# Reshaping a nanobody against a Hymenobacter STAS domain

The starting design was a 123-residue nanobody (VHH) directed at a STAS domain-containing protein from Hymenobacter.

Target sequence: MNKPLTIHAGGHRGCLGLSLRGSCTTPADVAQLEQATRRLLASHPTRLWVDCQQLLEVSASGQRTLLRTESLARAAGVVCYWCGLSAHVLSQLATSGLQQLLQLRSAAEFEGPRYILPE

Starting nanobody: QVQLQESGGGLVQAGSSLRLACAATGSTKGIRIMGWYRQAPGKQRGMVAIIAKEGLTLYADSVKGRFTISRDNAKNTVYLQMNSLKPEDTATYYCHALKRGSYYDNRPGDDYWGQGTQVTVSS

Here is the predicted structure of the unmutated complex.
């Protein structure tokens, strides 16, 4: 049973973050992630921290959207870090090689605003 | 420590084709992604196409079906075949390479950018 994607955003310039929760599998999920990313990038941060501890599932289109999100950040001169991906999601990314293309970190290495993190 | 040399830009009429090339030299071991971004005056830089070492490609929606990215891993060179060009494709096109350690290496990735090549499409 796939939980719809929800996104918690927070922080201030220089320390912005997203927390992704649920599944990134539908066109609506994909659009939501892109919209949230563009919104945060409009404030011109230097880094974007993405918490993935409760990201449960990514479809093929969801996987491409993670790479597109990093590309949007890169185009804006923003370094994007993906923190705390589960073993399950990492295995999904590994089938396409995408895990090598994202800047991965552990959950403990998240340097974004901690108040957006899951309890 | 990686240098990117772009070629192939120019002025063409709408409907024409161009082929961009970008050769990477220097410390090229570890380059995982190469690709093209573009920036028109007054606009933010946007992704056009990227290609991973393993062959995965991603395109901006505005260029799907018209542009094709390819990579020669032996030469560390990426190509962008641009067909059916439109005035909206007018921009400076920048080559990009992303050099990273292994998945388990916590070092930050290194982004390398070319100087840009102008593509101008007249109606």
């Amino acid at each position: 049973m796939n939980k719809p994607l929800t996104i918690h955003a927070g922080g201030h310039r220089g320390c912005l973050g997203l927390s992704l929760r649920g599944s990134c599998t539908t066109p609506a999920d994909v659009a939501q992630l892109e919209q949230a990313t563009r919104r945060l990038l409009a404030s011109h941060p230097t880094r974007l921290w993405v918490d993935c501890q409760q990201l449960l599932e990514v479809s093929a289109s969801g996987q491409r959207t993670l790479l597109r999100t990093e590309s949007l950040a890169r185009a804006a001169g923003v370094v994007c870090y993906w923190c705390g991906l589960s073993a399950h999601v990492l295995s999904q990314l590994a089938t396409s090689g995408l895990q090598q293309l994202l800047q991965l970190r552990s959950a403990a290495e998240f340097e974004g605003p901690r108040y957006i993190l899951p309890e | 420590q990686v240098q990117l040399q772009e070629s192939g830009g120019g002025l063409v009429q709408a409907g024409s084709s161009l082929r961009l090339a970008c050769a990477a030299t220097g410390s090229t071991k570890g380059i995982r992604i190469m690709g093209w971004y573009r920036q028109a005056p007054g606009k933010q830089r946007g992704m056009v196409a990227i290609i991973a070492k393993e062959g995965l490609t991603l395109y901006a929606d505005s260029v799907k079906g018209r542009f094709t990215i390819s990579r020669d891993n032996a030469k560390n060179t990426v190509y962008l075949q641009m067909n059916s060009l439109k005035p909206e494709d007018t921009a400076t096109y920048y080559c990009h390479a992303l050099k990273r350690g292994s998945y388990y290496d916590n070092r930050p990735g290194d982004d390398y950018w070319g100087q840009g090549t102008q593509v101008t499409v007249s109606s």

Residues are numbered sequentially along each chain, not by an antibody scheme. All structures and outcomes here were computed, and none was tested experimentally.

The nanobody's CDR2 lay against a target helix, with I50 and L58 meeting target L67, while I33 in CDR1 and A52 in CDR2 rested on target L101. Framework residues Y37, R45 and M47 reached target S71 and A75. In CDR3, R100 and Y103 met target Q103 and L104, respectively, and D111 formed a salt bridge with target R74.

Each design was built from the best one so far, called the reference, and compared with it. Replacements always refer to the nanobody.

## 1. L58V

L58, in CDR2, lay against target R64, L67 and R68. With valine there, the design was a poorer predicted binder, and the reference stayed.

No reliable pose emerged. Valine is shorter than leucine and branches next to the backbone, so it may have fitted this helix surface less well.

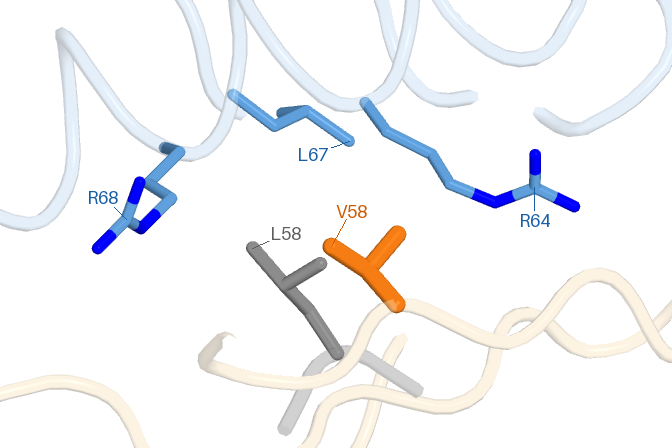
L58V beside target R64, L67 and R68, with the old side chain gray, the new one orange and target residues blue. The close-ups each come from a single predicted structure, whose polar contacts are dashed; only those that persist from model to model count as bonds in the text.

## 2. Y103P

The CDR3 tyrosine contacted target L90, Q99 and L104. The proline variant underperformed in silico and was dropped.

Its placement on the target was uncertain. Proline removes a broad aromatic ring and restricts the backbone, and either effect could have disturbed this arrangement of the loop.

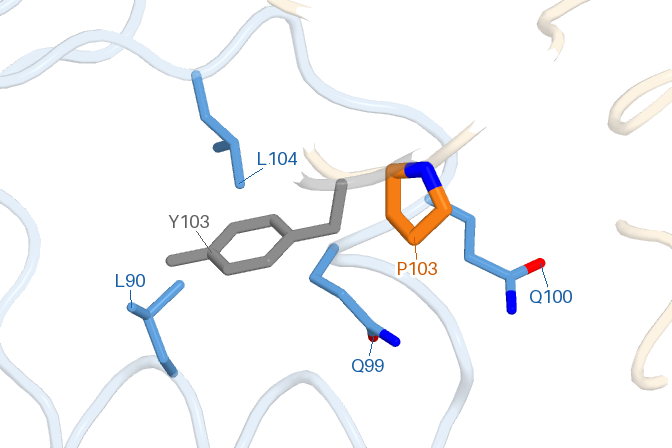
Y103P with target L90, Q99, Q100 and L104.

## 3. P108V

P108, later in CDR3, only grazed target Y81, Q103 and R105. This design was expected to be a stronger binder and became the reference.

V108 made no lasting contact itself. Its neighbor R107, however, now lay against target R105, despite their like charges, and formed a salt bridge with target E109. Framework K64 also lost its proximity to the similarly charged target R68. Removing proline probably let the loop settle differently.

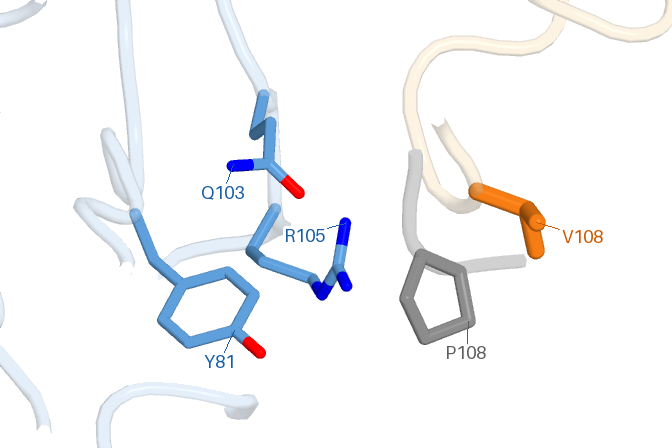
P108V with target Y81, Q103 and R105.

## 4. L56I + L58F + R107S

In CDR2, L56 touched target R64, and L58 touched target L67 and R68. R107 in CDR3 contacted target R105 and paired with target E109. The combination was a far poorer predicted binder and was discarded.

The complex could not be modelled with confidence. Two hydrophobic side chains had changed shape and a charge pair had been removed, so the loss could not be assigned to one replacement.

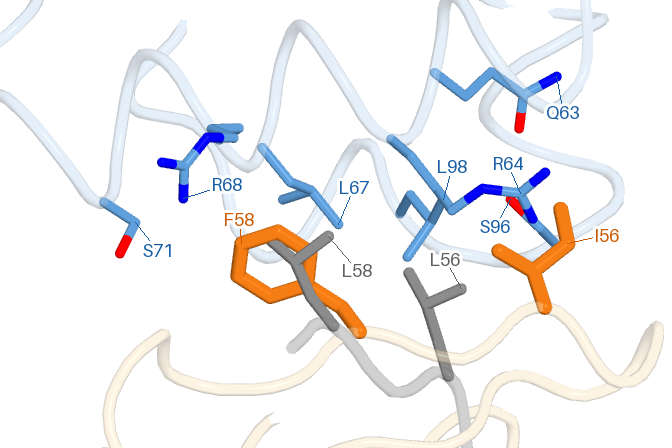
L56I and L58F with target Q63, R64, L67, R68, S71, S96 and L98.

## 5. L98I

The nanobody's L98, in CDR3, made only marginal contact with target R74 and L101. Isoleucine underperformed by a wide margin in silico, leaving the reference unchanged.

There was no dependable pose, and such faint contacts did not explain so large a loss. Leucine may have helped support the loop's shape.

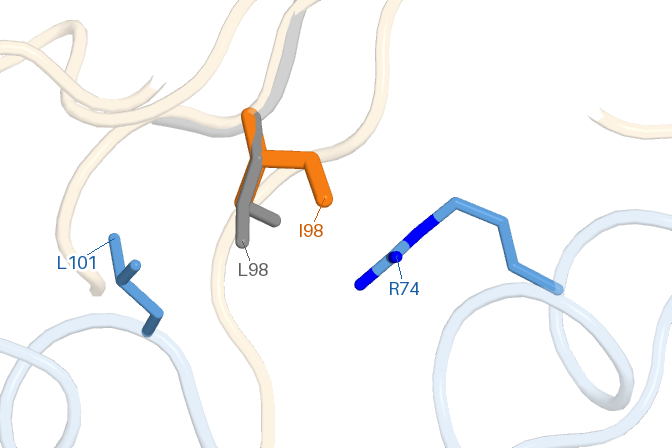
L98I with target R74 and L101.

## 6. R32V

R32, in CDR1, brushed target Q100 and L101. The valine design was expected to be a much weaker binder and was not kept.

It had no convincing placement on the target. A long, charged side chain had become short and hydrophobic, but arginine's light contacts offered no clear explanation.

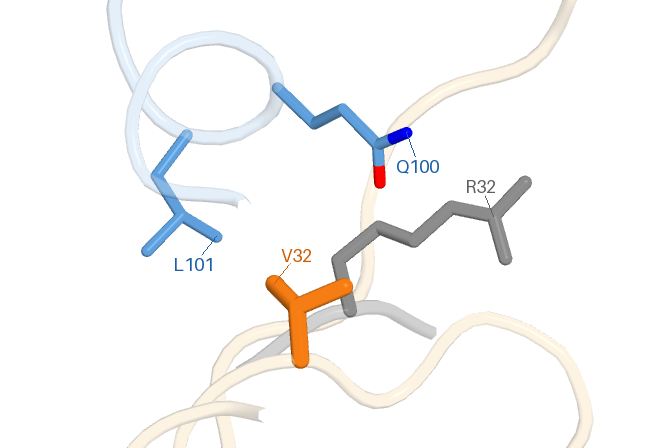
R32V with target Q100 and L101.

## 7. R32V + A52L + N106D

R32 in CDR1 skimmed target Q100 and L101, and A52 in CDR2 just reached target L101. N106 in CDR3 lay loosely along target Q99, Q100 and L102 to L104. Together the replacements outperformed the reference in silico, and all were carried forward.

The pose shifted. V32 settled against target Q100, and L52 against target L67 and L98. D106 hydrogen-bonded to target Y81 and formed a salt bridge with target R105. Nanobody E54 and L56 reached target S96, while Y37, M47 and H96 lost their contacts.

A larger hydrophobic side chain facing leucines and an acid facing arginine plausibly suited this pose. Neither was tried alone, but R32V, costly by itself, was evidently tolerated in their company.

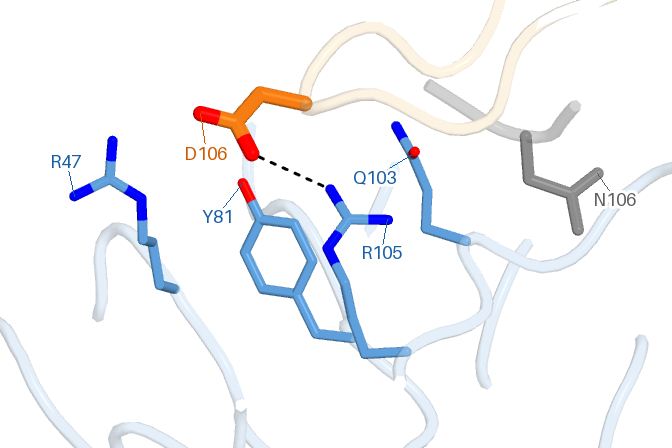
N106D with target R47, Y81, Q103 and R105, the old binder overlaid on the new pose.

## 8. Y103P

In the current reference, Y103 of CDR3 had no persistent target contact. Proline gave a better predicted binder, which became the reference.

P103 nestled against target Q99, Q100 and L104, and its backbone hydrogen-bonded to that of target L104. In CDR2, L52 and E54 also reached target G97. Unlike in design 2, the tyrosine had no steady contacts to lose, and proline may have held the loop in a shape suited to the target strand. The same replacement thus had opposite effects in different backgrounds.

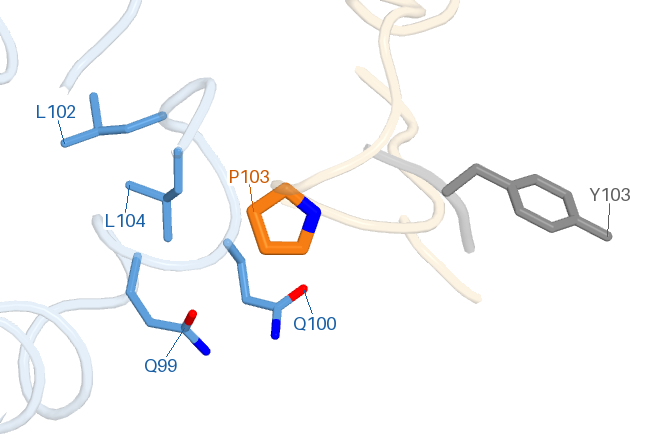
Y103P with target Q99, Q100, L102 and L104, the old binder overlaid on the new pose.

## 9. L58A

L58 in CDR2 still rested on target L67 and R68. Shortening it to alanine produced a far poorer predicted binder, so leucine stayed.

No trustworthy pose was found. A methyl group probably could not cover target L67 and the hydrocarbon stem of target R68. Together with the valine result, this suggested that leucine's reach mattered.

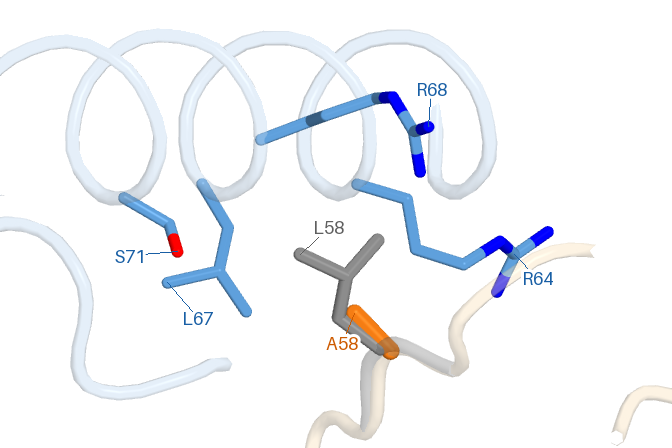
L58A with target R64, L67, R68 and S71.

## 10. P103H

P103 in CDR3 touched target Q99, Q100 and L104 and shared a backbone hydrogen bond with the last. The histidine design underperformed in silico and was set aside.

H103 held no regular contact. Nanobody Y104 also left target L104, and D106 lost its salt bridge with target R105. These neighboring losses supported the idea that proline organized the loop in this pose, as neither histidine nor tyrosine seemed to.

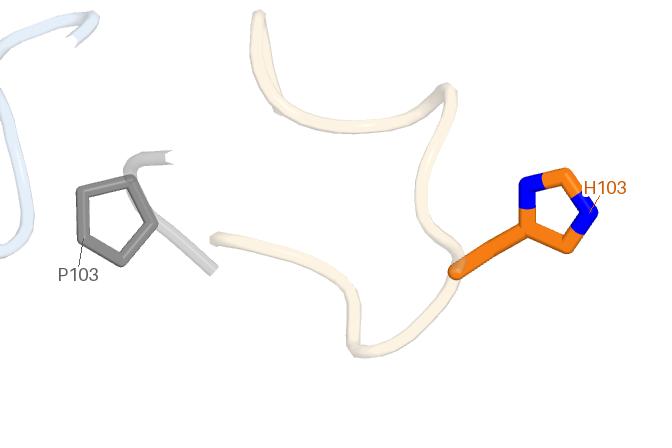
Close-up of P103H, with the old binder overlaid on the new pose.

## 11. I33G

I33, in CDR1, leaned on target L101. With glycine, the design performed about the same in silico, and the reference was retained.

G33 made no stable contact, but the adjacent V32 engaged target Q100 and L101, and framework Y37 hydrogen-bonded to the backbone of target S71. Some CDR2 contacts disappeared. The gains may have offset the losses, with valine covering for isoleucine.

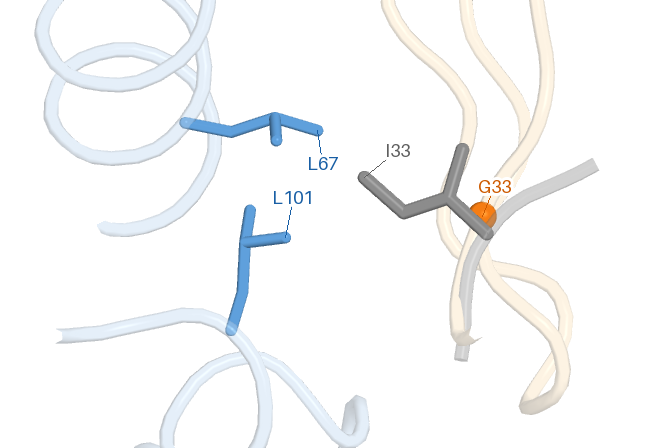
I33G with target L67 and L101.

## 12. L98K

The nanobody's L98 in CDR3 now lay against target R74. Lysine was expected to make a much weaker binder and was rejected.

The pose was unreliable. A positive charge near arginine could have been unfavorable, but uncharged isoleucine had also fared badly. A need for leucine's particular shape would fit both results.

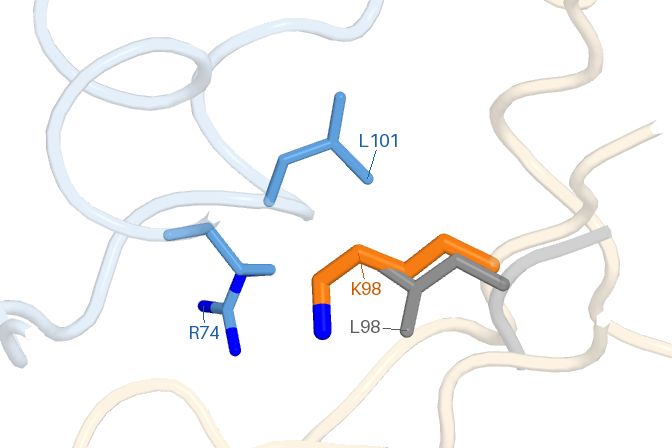
L98K with target R74 and L101.

## 13. I33R + L58I + L98G + D106S

I33 in CDR1 contacted target L101, and L58 in CDR2 contacted target L67 and R68. In CDR3, L98 touched target R74, and D106 paired with target R105. This design fell far short of the reference in silico and went no further.

No well-defined complex resulted. It altered two leucines that had already proved sensitive, put a charge at a hydrophobic contact and removed a salt bridge. Any of these could have contributed.

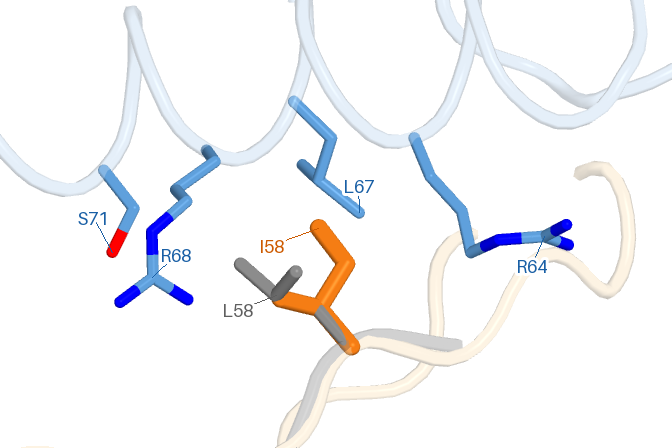
L58I with target R64, L67, R68 and S71.

## 14. G101Q + Y104F + D106E + D111N

All four sites were in CDR3. G101 and D111 grazed target Q100 and R74, respectively, Y104 rested on target L104, and D106 formed its salt bridge with target R105. The result was a much poorer predicted binder, and the reference stood.

Q101, F104 and N111 made no sustained contacts, and E106 only brushed target R105 despite keeping the negative charge. CDR2 lost contacts with target G97 and L98 too. Mostly conservative changes may together have disrupted the loop's fit, though their separate effects were unknown.

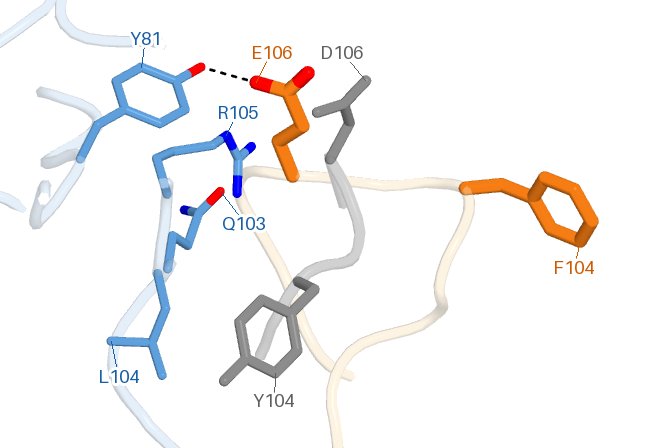
D106E and Y104F with target Y81, Q103, L104 and R105.

## 15. G30N + E54G + D105S + V108G

G30 in CDR1 had no regular contact, while E54 in CDR2 lay against target S96 and G97. In CDR3, D105 skimmed target Q103 and R105, and V108 touched target V79 and made a backbone hydrogen bond to target R74. The design was expected to be a stronger binder and took over as the reference.

N30 hydrogen-bonded to target Q100, and G54 formed a backbone-to-backbone hydrogen bond with target S96. S105 remained peripheral, and G108 kept the bond to target R74. Nanobody V32 also engaged target Q100 and L101, and L52 reached target S96. Glycine may have let CDR2 approach more closely while asparagine added a polar anchor, but the gain belonged to the group.

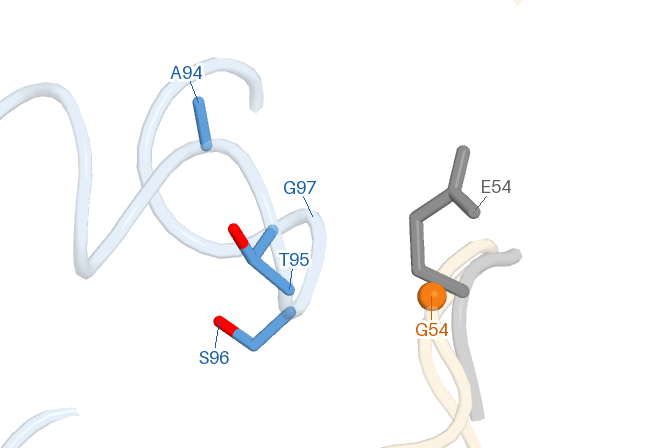
E54G with target A94, T95, S96 and G97.

## 16. Y104I

Y104 in CDR3 lay against target L104 and made a backbone hydrogen bond to target R105. Isoleucine gave a poorer predicted binder, so tyrosine remained.

I104 had no consistent contact, and both N30 and R100 lost a hydrogen bond to target Q100. New interactions, Y59 with target R68 and D111 with target R74, apparently did not compensate. Tyrosine's flat ring may have seated the loop better than a branched side chain.

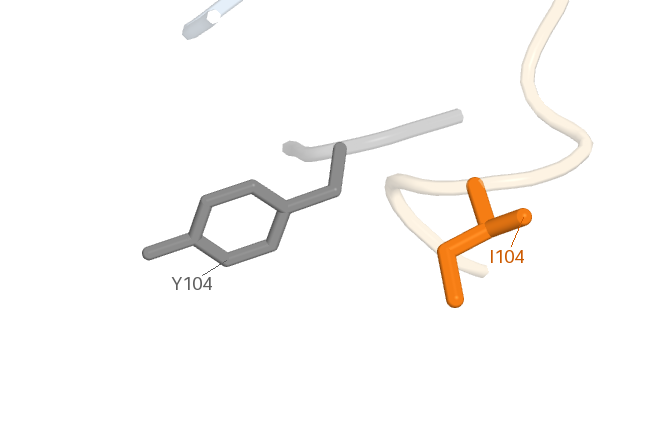
Close-up of Y104I, with the old binder overlaid on the new pose.

## What this target wants from a binder

Design 15 was the overall best, a far better predicted binder than the start, with a confidently modelled interface. It carried G30N + R32V + A52L + E54G + Y103P + D105S + N106D + P108G.

Final nanobody: QVQLQESGGGLVQAGSSLRLACAATGSTKNIVIMGWYRQAPGKQRGMVAIILKGGLTLYADSVKGRFTISRDNAKNTVYLQMNSLKPEDTATYYCHALKRGSPYSDRGGDDYWGQGTQVTVSS

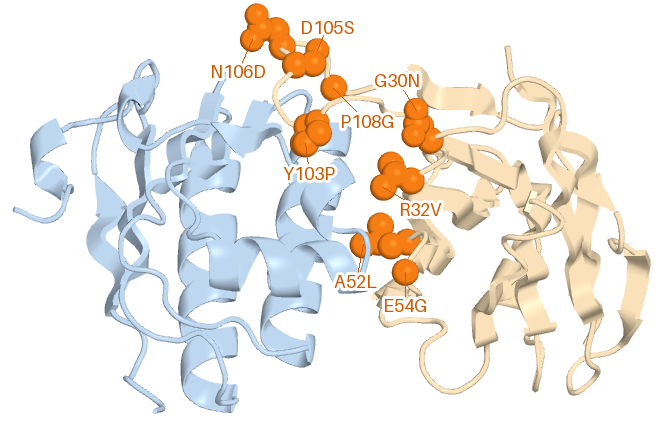
The final complex, with the target pale blue, the nanobody pale orange and side chains that differ from the start as orange spheres.

The predictions favored hydrophobic cover for target L67 and its surroundings, supplied by nanobody I50, L52, L56 and L58. Beside that patch, G54 bonded to the backbone of target S96. In CDR1, N30 offered a polar partner to target Q100, while V32 and I33 covered target L101, although I33 appeared dispensable.

Along the target strand, they favored a precisely shaped CDR3: proline at 103 and tyrosine at 104 against target L104, and aspartate at 106 facing target R105. Support for the aspartate, as for N30, V32, L52 and G54, came only from combined replacements.

The predictions argued against replacing the nanobody's L58 or L98, even with similar side chains, and against histidine at 103 or isoleucine at 104. They also cautioned against judging a replacement apart from its background, since V32 and P103 suited the later pose after each had lowered predicted binding earlier.